Designing an antibody against a Pseudomonas antitoxin

Let's begin with the surface our antibody Fv covered on its target, a Pseudomonas antitoxin: two helical stretches rich in acidic side chains, a loop following the first of them, and the nearby N-terminus. The structures and outcomes here were all computed, so each verdict on binding is a prediction from a modeled interface.

The target sequence was: MHVLTFSQARADLKQTMDDVCRDHEPAIITRQRGEPVVMLSLEDYNGINETLHLLGSSKNAARLRSSIAQLQAGKAVTKELATNEQSQTK

The starting antibody was: VH: QVQLQESGPGLVAPSQSLSITCTVSGFLLVFIAINWVRQPPGKGLEWLGMIPFSGSESYNSALKSRLSISKDNSKSQVFLKMNSLHTDDTARYYCARAKSSSLKYWGQGTTLTVSS VL: DIVLTQSPASLSASVGETVTITCRASGNIDDYLAWYQQKQGKSPQLLVYYAKKLADGVPSRFSGSGSGTQYSLKINSLQPEDFGSYYCQHIGPSYVTFGGGTKLEIK

Modelled complex:
Amino acid sequence: MHVLTFSQARADLKQTMDDVCRDHEPAIITRQRGEPVVMLSLEDYNGINETLHLLGSSKNAARLRSSIAQLQAGKAVTKELATNEQSQTK
Amino acid sequence: QVQLQESGPGLVAPSQSLSITCTVSGFLLVFIAINWVRQPPGKGLEWLGMIPFSGSESYNSALKSRLSISKDNSKSQVFLKMNSLHTDDTARYYCARAKSSSLKYWGQGTTLTVSS
Amino acid sequence: DIVLTQSPASLSASVGETVTITCRASGNIDDYLAWYQQKQGKSPQLLVYYAKKLADGVPSRFSGSGSGTQYSLKINSLQPEDFGSYYCQHIGPSYVTFGGGTKLEIK
């Protein structure tokens, strides 16, 4: 993980962005006043979101399937479409 | 300190498959991208591919159909797999980590010989 | 993808001489060029990155120069430990490419 000051990132913003995209590792930008931020490539961000979405969709699919099975067996069906709940798998 | 180490089978027959392991220590692999590079005896460096910290792998287009890179974050290991080996695949294989748009950290490399 | 053409392929020189190795890119690489030294049987070692910036611990007799598509590595006052192979390298967002290498031998 790359750690940069705000002044370093501001002085060479294009280079900082290019490094994040070419290294494929996140950069942490620190500030003397303010909370630190993370910069990452859009491709790597989409990879994180793809993993989180897949795990959430798998849980929602399993909960939906269970609810349908309960309805078919004559049990009450809860209309719980779960929000995405994540565990990381890659 | 350099914290990448390759390990592999050393000698493999043609048409077989290869798996080489890069072990990462001193850093969390989950935050690290790893590149694979090989060097045939007496020849230059050839990039094989990369696995990002999170996201889709990239491969050398000439070798893409035979390569697969994967990792196990819990074991701090990255795997290079190559199918349908030829004698031309005889080389020293390195894993490397990029920083500042360059491959800054290299393992020692492991030699693969593909021979009958 | 960018192709790097490195020259010369081999070079003989004496201790104390100054040598220059060149690397030409097939397109503008915005100074995202690195130079590596590799001694026989060892891993490549980073010498220069961003075309001109010396890596930590690299002697000041090494220098990188160039811009756009034309880049050079210069070694002033060659020392015995400088003999070996040299590579230029560019890293793109989805690929890495190397020059063909230059073998620097003692005359």
């Amino acid at each position: 993980m790359h750690v940069l000051t705000f002044s370093q990132a501001r002085a060479d913003l294009k280079q900082t962005m290019d490094d994040v995209c070419r290294d494929h590792e996140p950069a942490i930008i620190t500030r003397q006043r303010g909370e630190p931020v993370v910069m990452l490539s859009l491709e790597d961000y989409n990879g994180i979101n793809e993993t989180l979405h897949l795990l959430g969709s798998s849980k929602n699919a399993a909960r939906l399937r269970s609810s349908i099975a309960q309805l078919q067996a004559g049990k009450a069906v809860t209309k719980e479409l779960a929000t995405n709940e994540q565990s990381q798998t890659k | 300190q350099v914290q990448l180490q390759e390990s592999g089978p050393g000698l493999v027959a043609p048409s077989q498959s290869l798996s080489i392991t890069c072990t990462v220590s001193g850093f969390l692999l989950v935050f690290i991208a790893i590149n694979w590079v090989r060097q045939p005896p007496g020849k230059g460096l050839e990039w094989l591919g990369m696995i990002p910290f999170s996201g889709s792998e990239s491969y050398n287009s000439a070798l893409k159909s035979r390569l697969s890179i994967s990792k196990d974050n819990s074991k701090s290991q990255v795997f290079l797999k190559m199918n349908s080996l030829h004698t031309d695949d005889t080389a020293r294989y390195y894993c490397a980590r990029a920083k500042s748009s360059s491959l800054k950290y290299w393992g020692q490399g492991t030699t693969l010989t593909v021979s009958s | 993808d960018i192709v790097l053409t490195q020259s010369p392929a081999s070079l003989s020189a004496s201790v104390g001489e100054t040598v220059t190795i060149t690397c030409r890119a097939s397109g503008n690489i915005d100074d995202y060029l690195a130079w590596y030294q590799q001694k026989q049987g060892k891993s490549p070692q980073l010498l220069v990155y961003y075309a001109k910036k010396l890596a930590d611990g690299v002697p000041s007799r090494f220098s990188g120069s160039g811009s756009g598509t034309q880049y050079s590595l210069k070694i002033n006052s060659l020392q015995p430990e400088d003999f070996g192979s040299y590579y230029c390298q560019h890293i793109g967002p989805s690929y890495v490419t190397f020059g063909g290498g230059t073998k620097l031998e003692i005359k």

I'll call the antibody's heavy and light chains HC and LC, and number each chain sequentially. At the outset, HC A33, M50, P52 and F53 gathered around target H24, and HC R97 formed a salt bridge with target E25. The light chain lay along the first helix, where LC Y32 met target D18 and R22. Each step mutated the best design so far, the parent sequence, and was compared with it.

Step 1. We began with HC S56K and LC G92S. The serine only grazed target E43, as the glycine did target R22. With these mutations, predicted binding improved, and both entered the parent sequence. HC K56 found no stable partner and LC S92 remained marginal, but HC S54 now rested against target G47, and LC P93 against target C21 and R22. The benefit may have come through those neighbors, and we cannot assign it to either mutation.

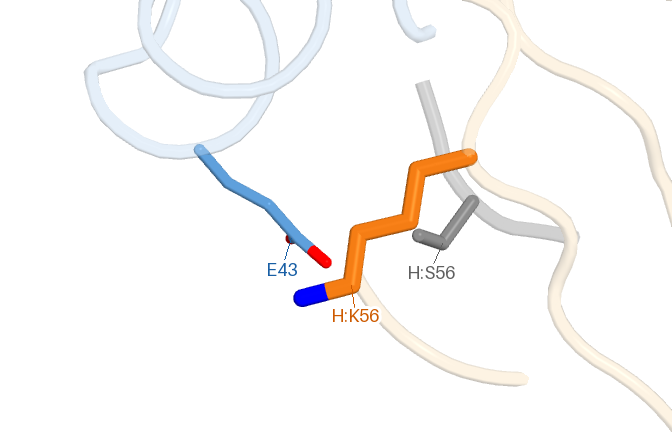
HC S56K near target E43, with the old side chain gray, the new one orange and the target blue. These views use one predicted model apiece and draw its polar contacts as dashes; some don't hold up in repeat predictions, and the text doesn't count them.

Step 2. HC S100R replaced a CDR-H3 serine that made a backbone hydrogen bond to target D23. Swapped into the parent sequence, it did not appreciably alter predicted binding and was dropped. Arginine kept the same bond and added no salt bridge, suggesting that the main chain did the work here.

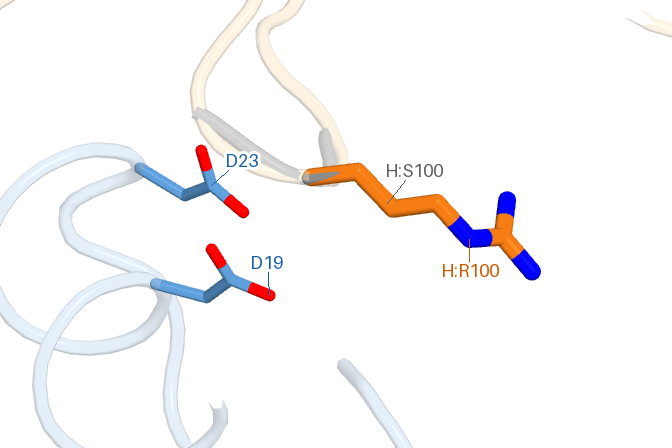
HC S100R with target D19 and D23, the old binder laid onto the new pose.

Step 3. Next came HC S101K and LC K53T. The serine hydrogen-bonded to target D19, lay against R22 and made a backbone bond to D23, while LC K53 had no lasting contact. Given this pair, expected binding was greatly diminished, and the parent sequence stayed. The variant could not be placed reliably on the target. Lysine might seem suited to nearby aspartates, but it may have been too long for this spot, though the LC mutation could also have contributed.

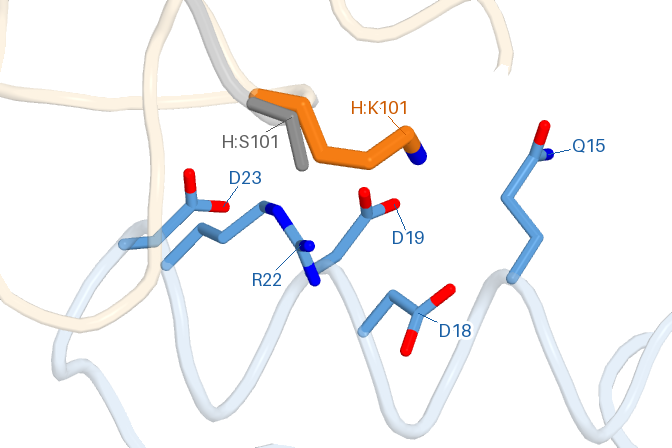
HC S101K with target Q15, D18, D19, R22 and D23, the variant laid onto the earlier design's pose.

Step 4. HC S58H changed a CDR-H2 serine with no consistent target contact. The outcome was a predicted gain in binding, and the mutation was carried forward. Histidine hydrogen-bonded to target E43, plausibly spanning a gap too wide for serine. The pose also shifted: HC F53 traded its packing against target H24 for a bond between their backbones, and HC S54 left target G47.

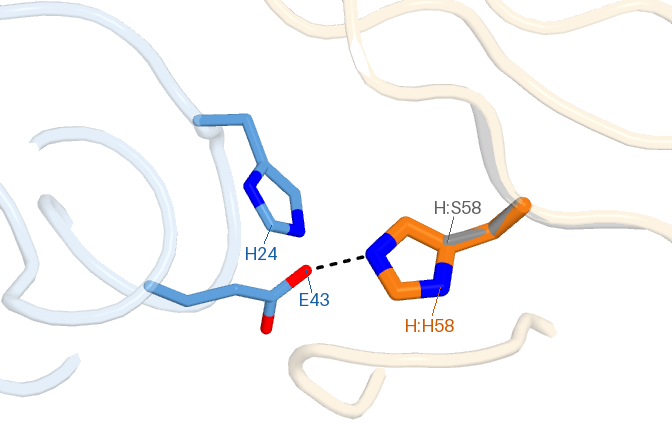
HC S58H with target H24 and E43, the old binder laid onto the new pose.

Step 5. HC F31W came with LC P93L. The phenylalanine touched target M1, Q70, L71 and G74; the proline touched target C21 and R22 and made a backbone bond to H24. This variant was predicted to preserve affinity and was set aside. Tryptophan retained only target M1, and leucine lost R22. In the shifted pose, HC F27, F53 and S54 picked up target M1, H24 and G47 respectively, perhaps offsetting those losses.

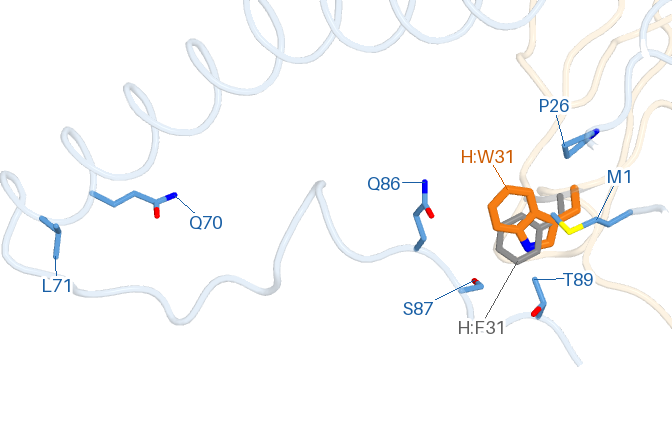
HC F31W with target M1, P26, Q70, L71, Q86, S87 and T89.

Step 6. HC F31L changed that same phenylalanine alone. With leucine there, predicted binding held steady, and the parent sequence remained. Leucine also touched only target M1, so the contacts with target Q70, L71 and G74 seemed dispensable, and several hydrophobic shapes could apparently serve beside the methionine.

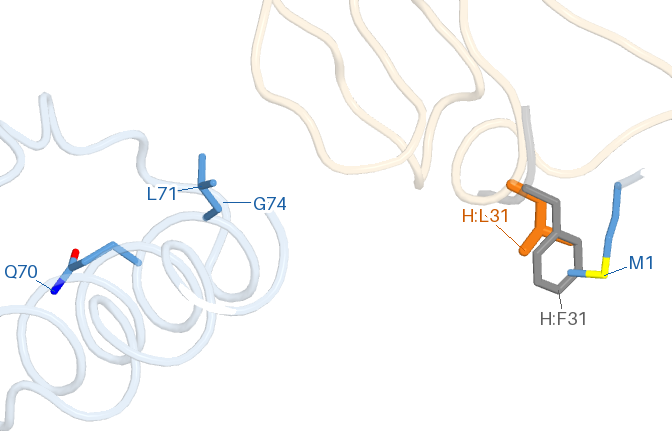
HC F31L with target M1, Q70, L71 and G74.

Step 7. HC S54A removed the hydroxyl from a serine resting against target I48. Introduced into the parent sequence, it left modeled binding about the same and was not kept. Alanine still met target I48, a nonpolar contact that presumably had no use for the hydroxyl.

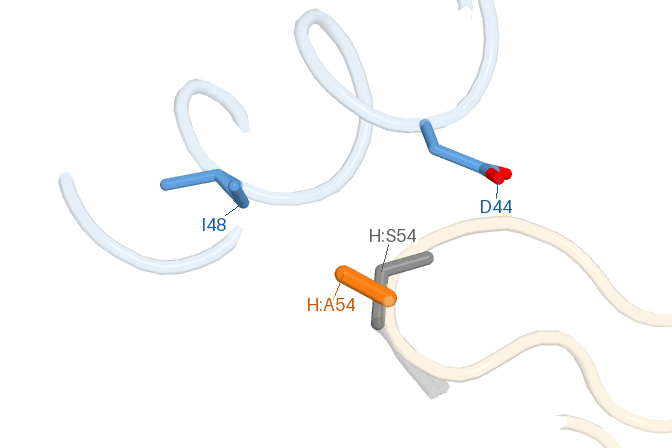
HC S54A beside target D44 and I48.

Step 8. LC Y50R replaced a CDR-L2 tyrosine that lay against target Q15 and D19 and hydrogen-bonded to the latter. Given arginine, expected binding was essentially unaltered, so tyrosine stayed. Arginine touched and hydrogen-bonded to target Q15 but, despite its charge, lost D19. As the pose moved, HC F27 gained target M1 and HC I32 lost target E25. These exchanges may have roughly canceled.

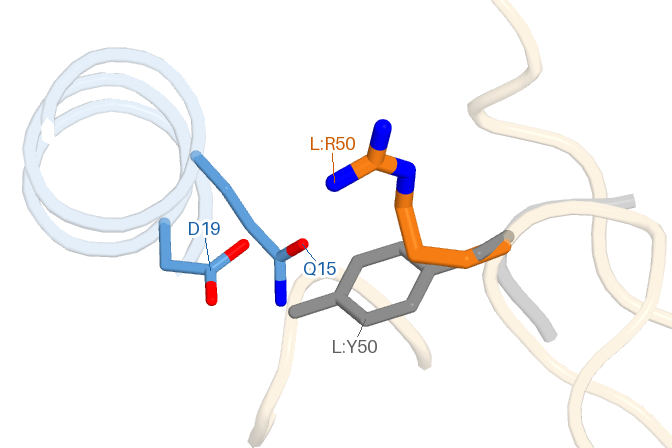
LC Y50R beside target Q15 and D19.

Step 9. HC R97H and HC S101K changed two CDR-H3 residues: the arginine paired with target E25, and the serine engaging target D19, R22 and D23. The outcome was a large predicted loss of binding, and both were discarded. No dependable pose emerged. Seeing HC S101K in another steep loss strengthened the suspicion against it, but a shorter, mostly neutral histidine would probably also have sacrificed the salt bridge.

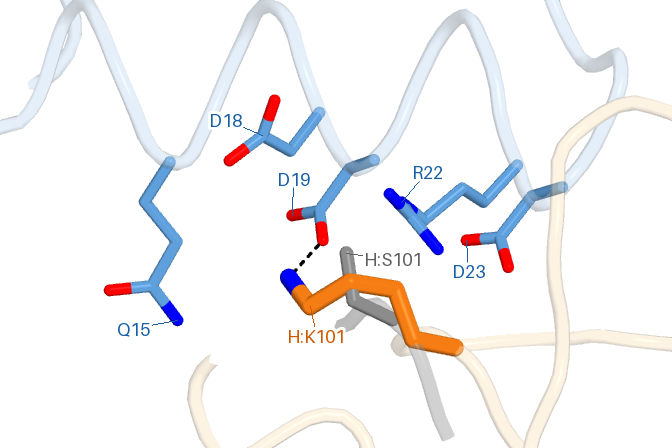
HC S101K with target Q15, D18, D19, R22 and D23.

Step 10. HC G26Y was paired with LC Y50Q. The glycine had no regular target partner, while the tyrosine met target Q15 and D19. The variant was computed to be affinity-preserving and was not adopted. HC Y26 stayed unengaged, and glutamine kept both the contact with target Q15 and the bond to D19. HC F53 and S54 regained packing against target H24 and G47. An aromatic ring thus appeared optional at LC position 50.

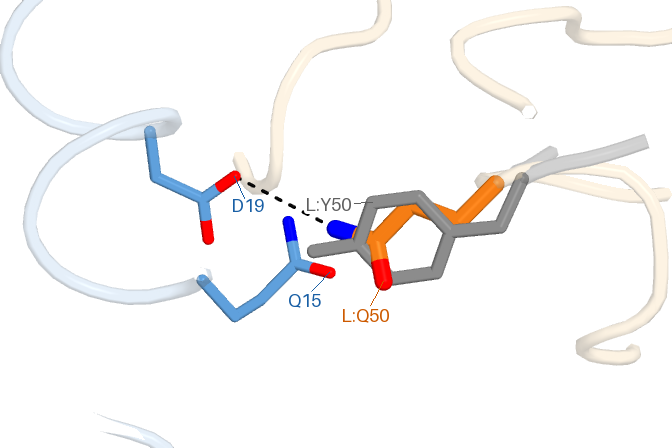
LC Y50Q beside target Q15 and D19.

Step 11. Then came HC F53K and HC A98N. The phenylalanine lay across target E25, P26, L40, D44 and I48, its backbone bonded to H24; the alanine touched target D23. With these mutations, predicted binding weakened sharply, and neither was retained. There was no trustworthy pose to inspect. Putting a charge on a partly hydrophobic patch was a likely cause, although crowding by asparagine could not be excluded.

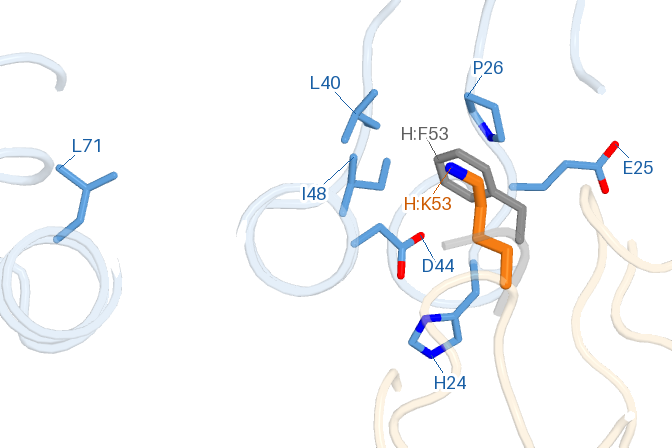
HC F53K with target H24, E25, P26, L40, D44, I48 and L71.

Step 12. HC S54Q returned us to the serine beside target I48. Placed in the parent sequence, it made no real difference to predicted binding and was left behind. Glutamine kept that contact, while LC D30 regained a salt bridge to target K14 and HC I32 lost target E25. There was apparently room for a longer, flexible side chain, but little reward.

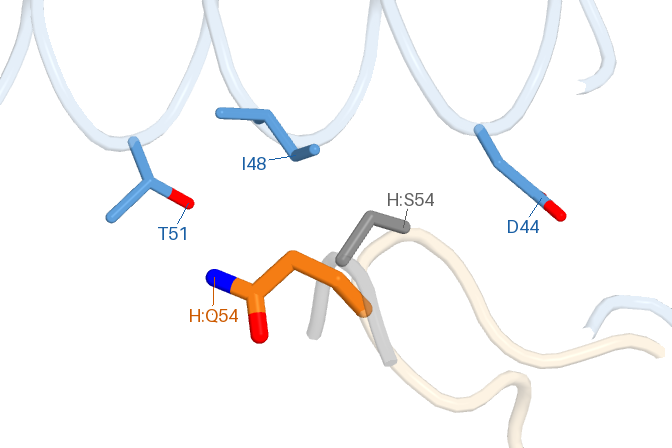
HC S54Q with target D44, I48 and T51.

Step 13. HC I32K and HC S54W replaced residues touching target E25 and I48, respectively. Given both, expected binding was diminished, and the parent sequence stood. Lysine still touched target E25 without forming a salt bridge, and tryptophan reached target I48 and T51. But the pose shifted: HC A33 lost target H24, and HC F53 lost both its backbone bond to H24 and its contact with target L40. Either the added bulk or the new charge may have unsettled this central cluster.

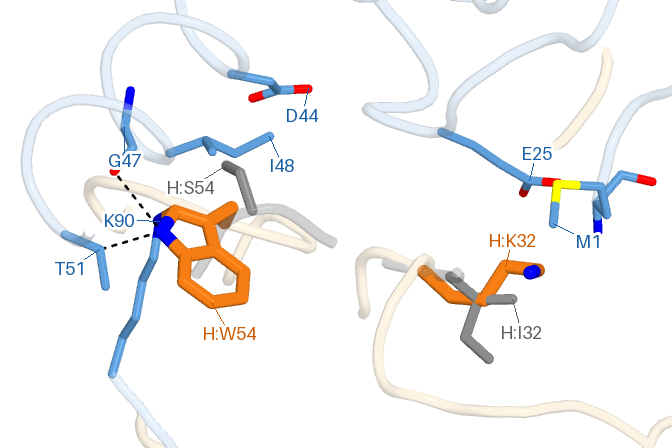
HC S54W and HC I32K with target M1, E25, D44, G47, I48, T51 and K90.

Step 14. LC S92P changed a CDR-L3 serine that only brushed target R22. The outcome was no real change in predicted binding, so serine remained. Proline was just as peripheral, which probably explained the tolerance. Elsewhere, LC I91 stopped packing against target R22, and HC F53 settled against target H24.

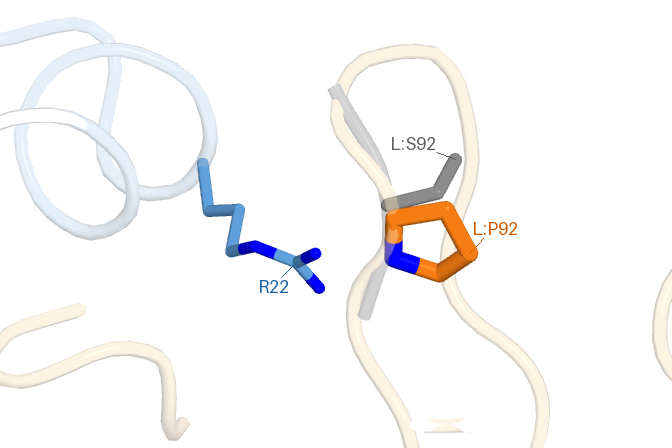
LC S92P beside target R22.

Step 15. HC P52T came with HC S100H. The proline rested against target H24, and the serine made a backbone bond to target D23. This variant was predicted to enhance affinity and became the parent sequence. Both contacts survived, and threonine added a hydrogen bond to target D44. In a shifted pose, HC F53 exchanged its backbone bond with target H24 for packing, while HC S54 met target G47 and HC K56 met target E43. Threonine's hydroxyl offered an attractive explanation, since proline cannot donate a hydrogen bond, but neither mutation was tested alone.

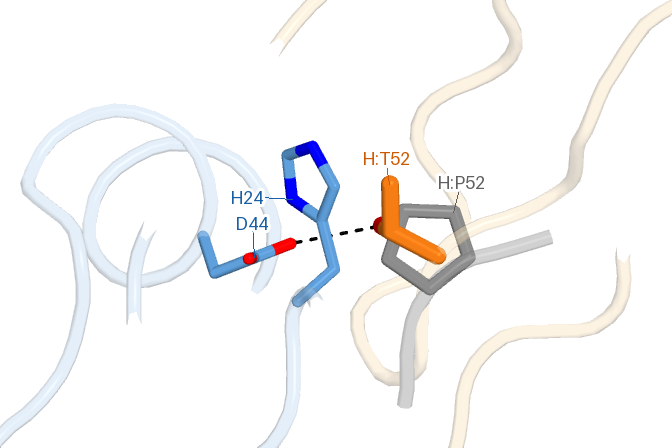
HC P52T beside target H24 and D44.

That was the best design overall, carrying HC P52T, S56K, S58H and S100H together with LC G92S. Its predicted binding was far better than the starting antibody's, and its interface was modeled with moderate confidence. In that final model, HC S54 also hydrogen-bonded to target D44, and HC K56 formed a salt bridge with target E50.

Its sequence was: VH: QVQLQESGPGLVAPSQSLSITCTVSGFLLVFIAINWVRQPPGKGLEWLGMITFSGKEHYNSALKSRLSISKDNSKSQVFLKMNSLHTDDTARYYCARAKHSSLKYWGQGTTLTVSS VL: DIVLTQSPASLSASVGETVTITCRASGNIDDYLAWYQQKQGKSPQLLVYYAKKLADGVPSRFSGSGSGTQYSLKINSLQPEDFGSYYCQHISPSYVTFGGGTKLEIK

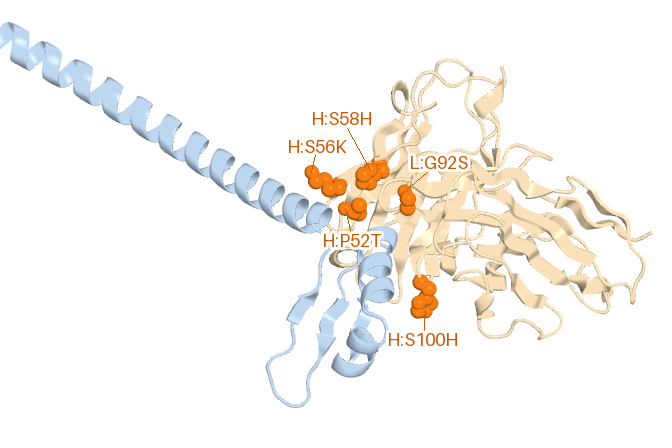
The whole final complex, with the target pale blue, the binder pale orange and side chains that differ from the start as orange spheres.

So what did this target want? The predictions favored a hydrophobic center, with HC F53 over target P26, L40 and I48, and HC A33 and M50 against target H24. Around it, they favored partners for the acidic residues: hydrogen-bond donors at HC 52 and 58 for target D44 and E43, arginine at HC 97 for target E25, and a small polar residue at HC 101 for target D19. Of the gains, only HC S58H was isolated. Along the first helix, LC D30, Y32 and I91 supplied contacts that were never tested by mutation.

The predictions tolerated different hydrophobic residues at HC 31, other hydrogen-bonding residues at LC 50, and alanine or glutamine at HC 54. They argued against lysine at HC 53 or 101, giving up HC R97, and combining lysine at HC 32 with tryptophan at HC 54, though each warning came from paired mutations. Even on this acidic surface, added positive charge was no dependable route to better predicted binding; the models favored side chains that reached a particular partner while leaving the center intact.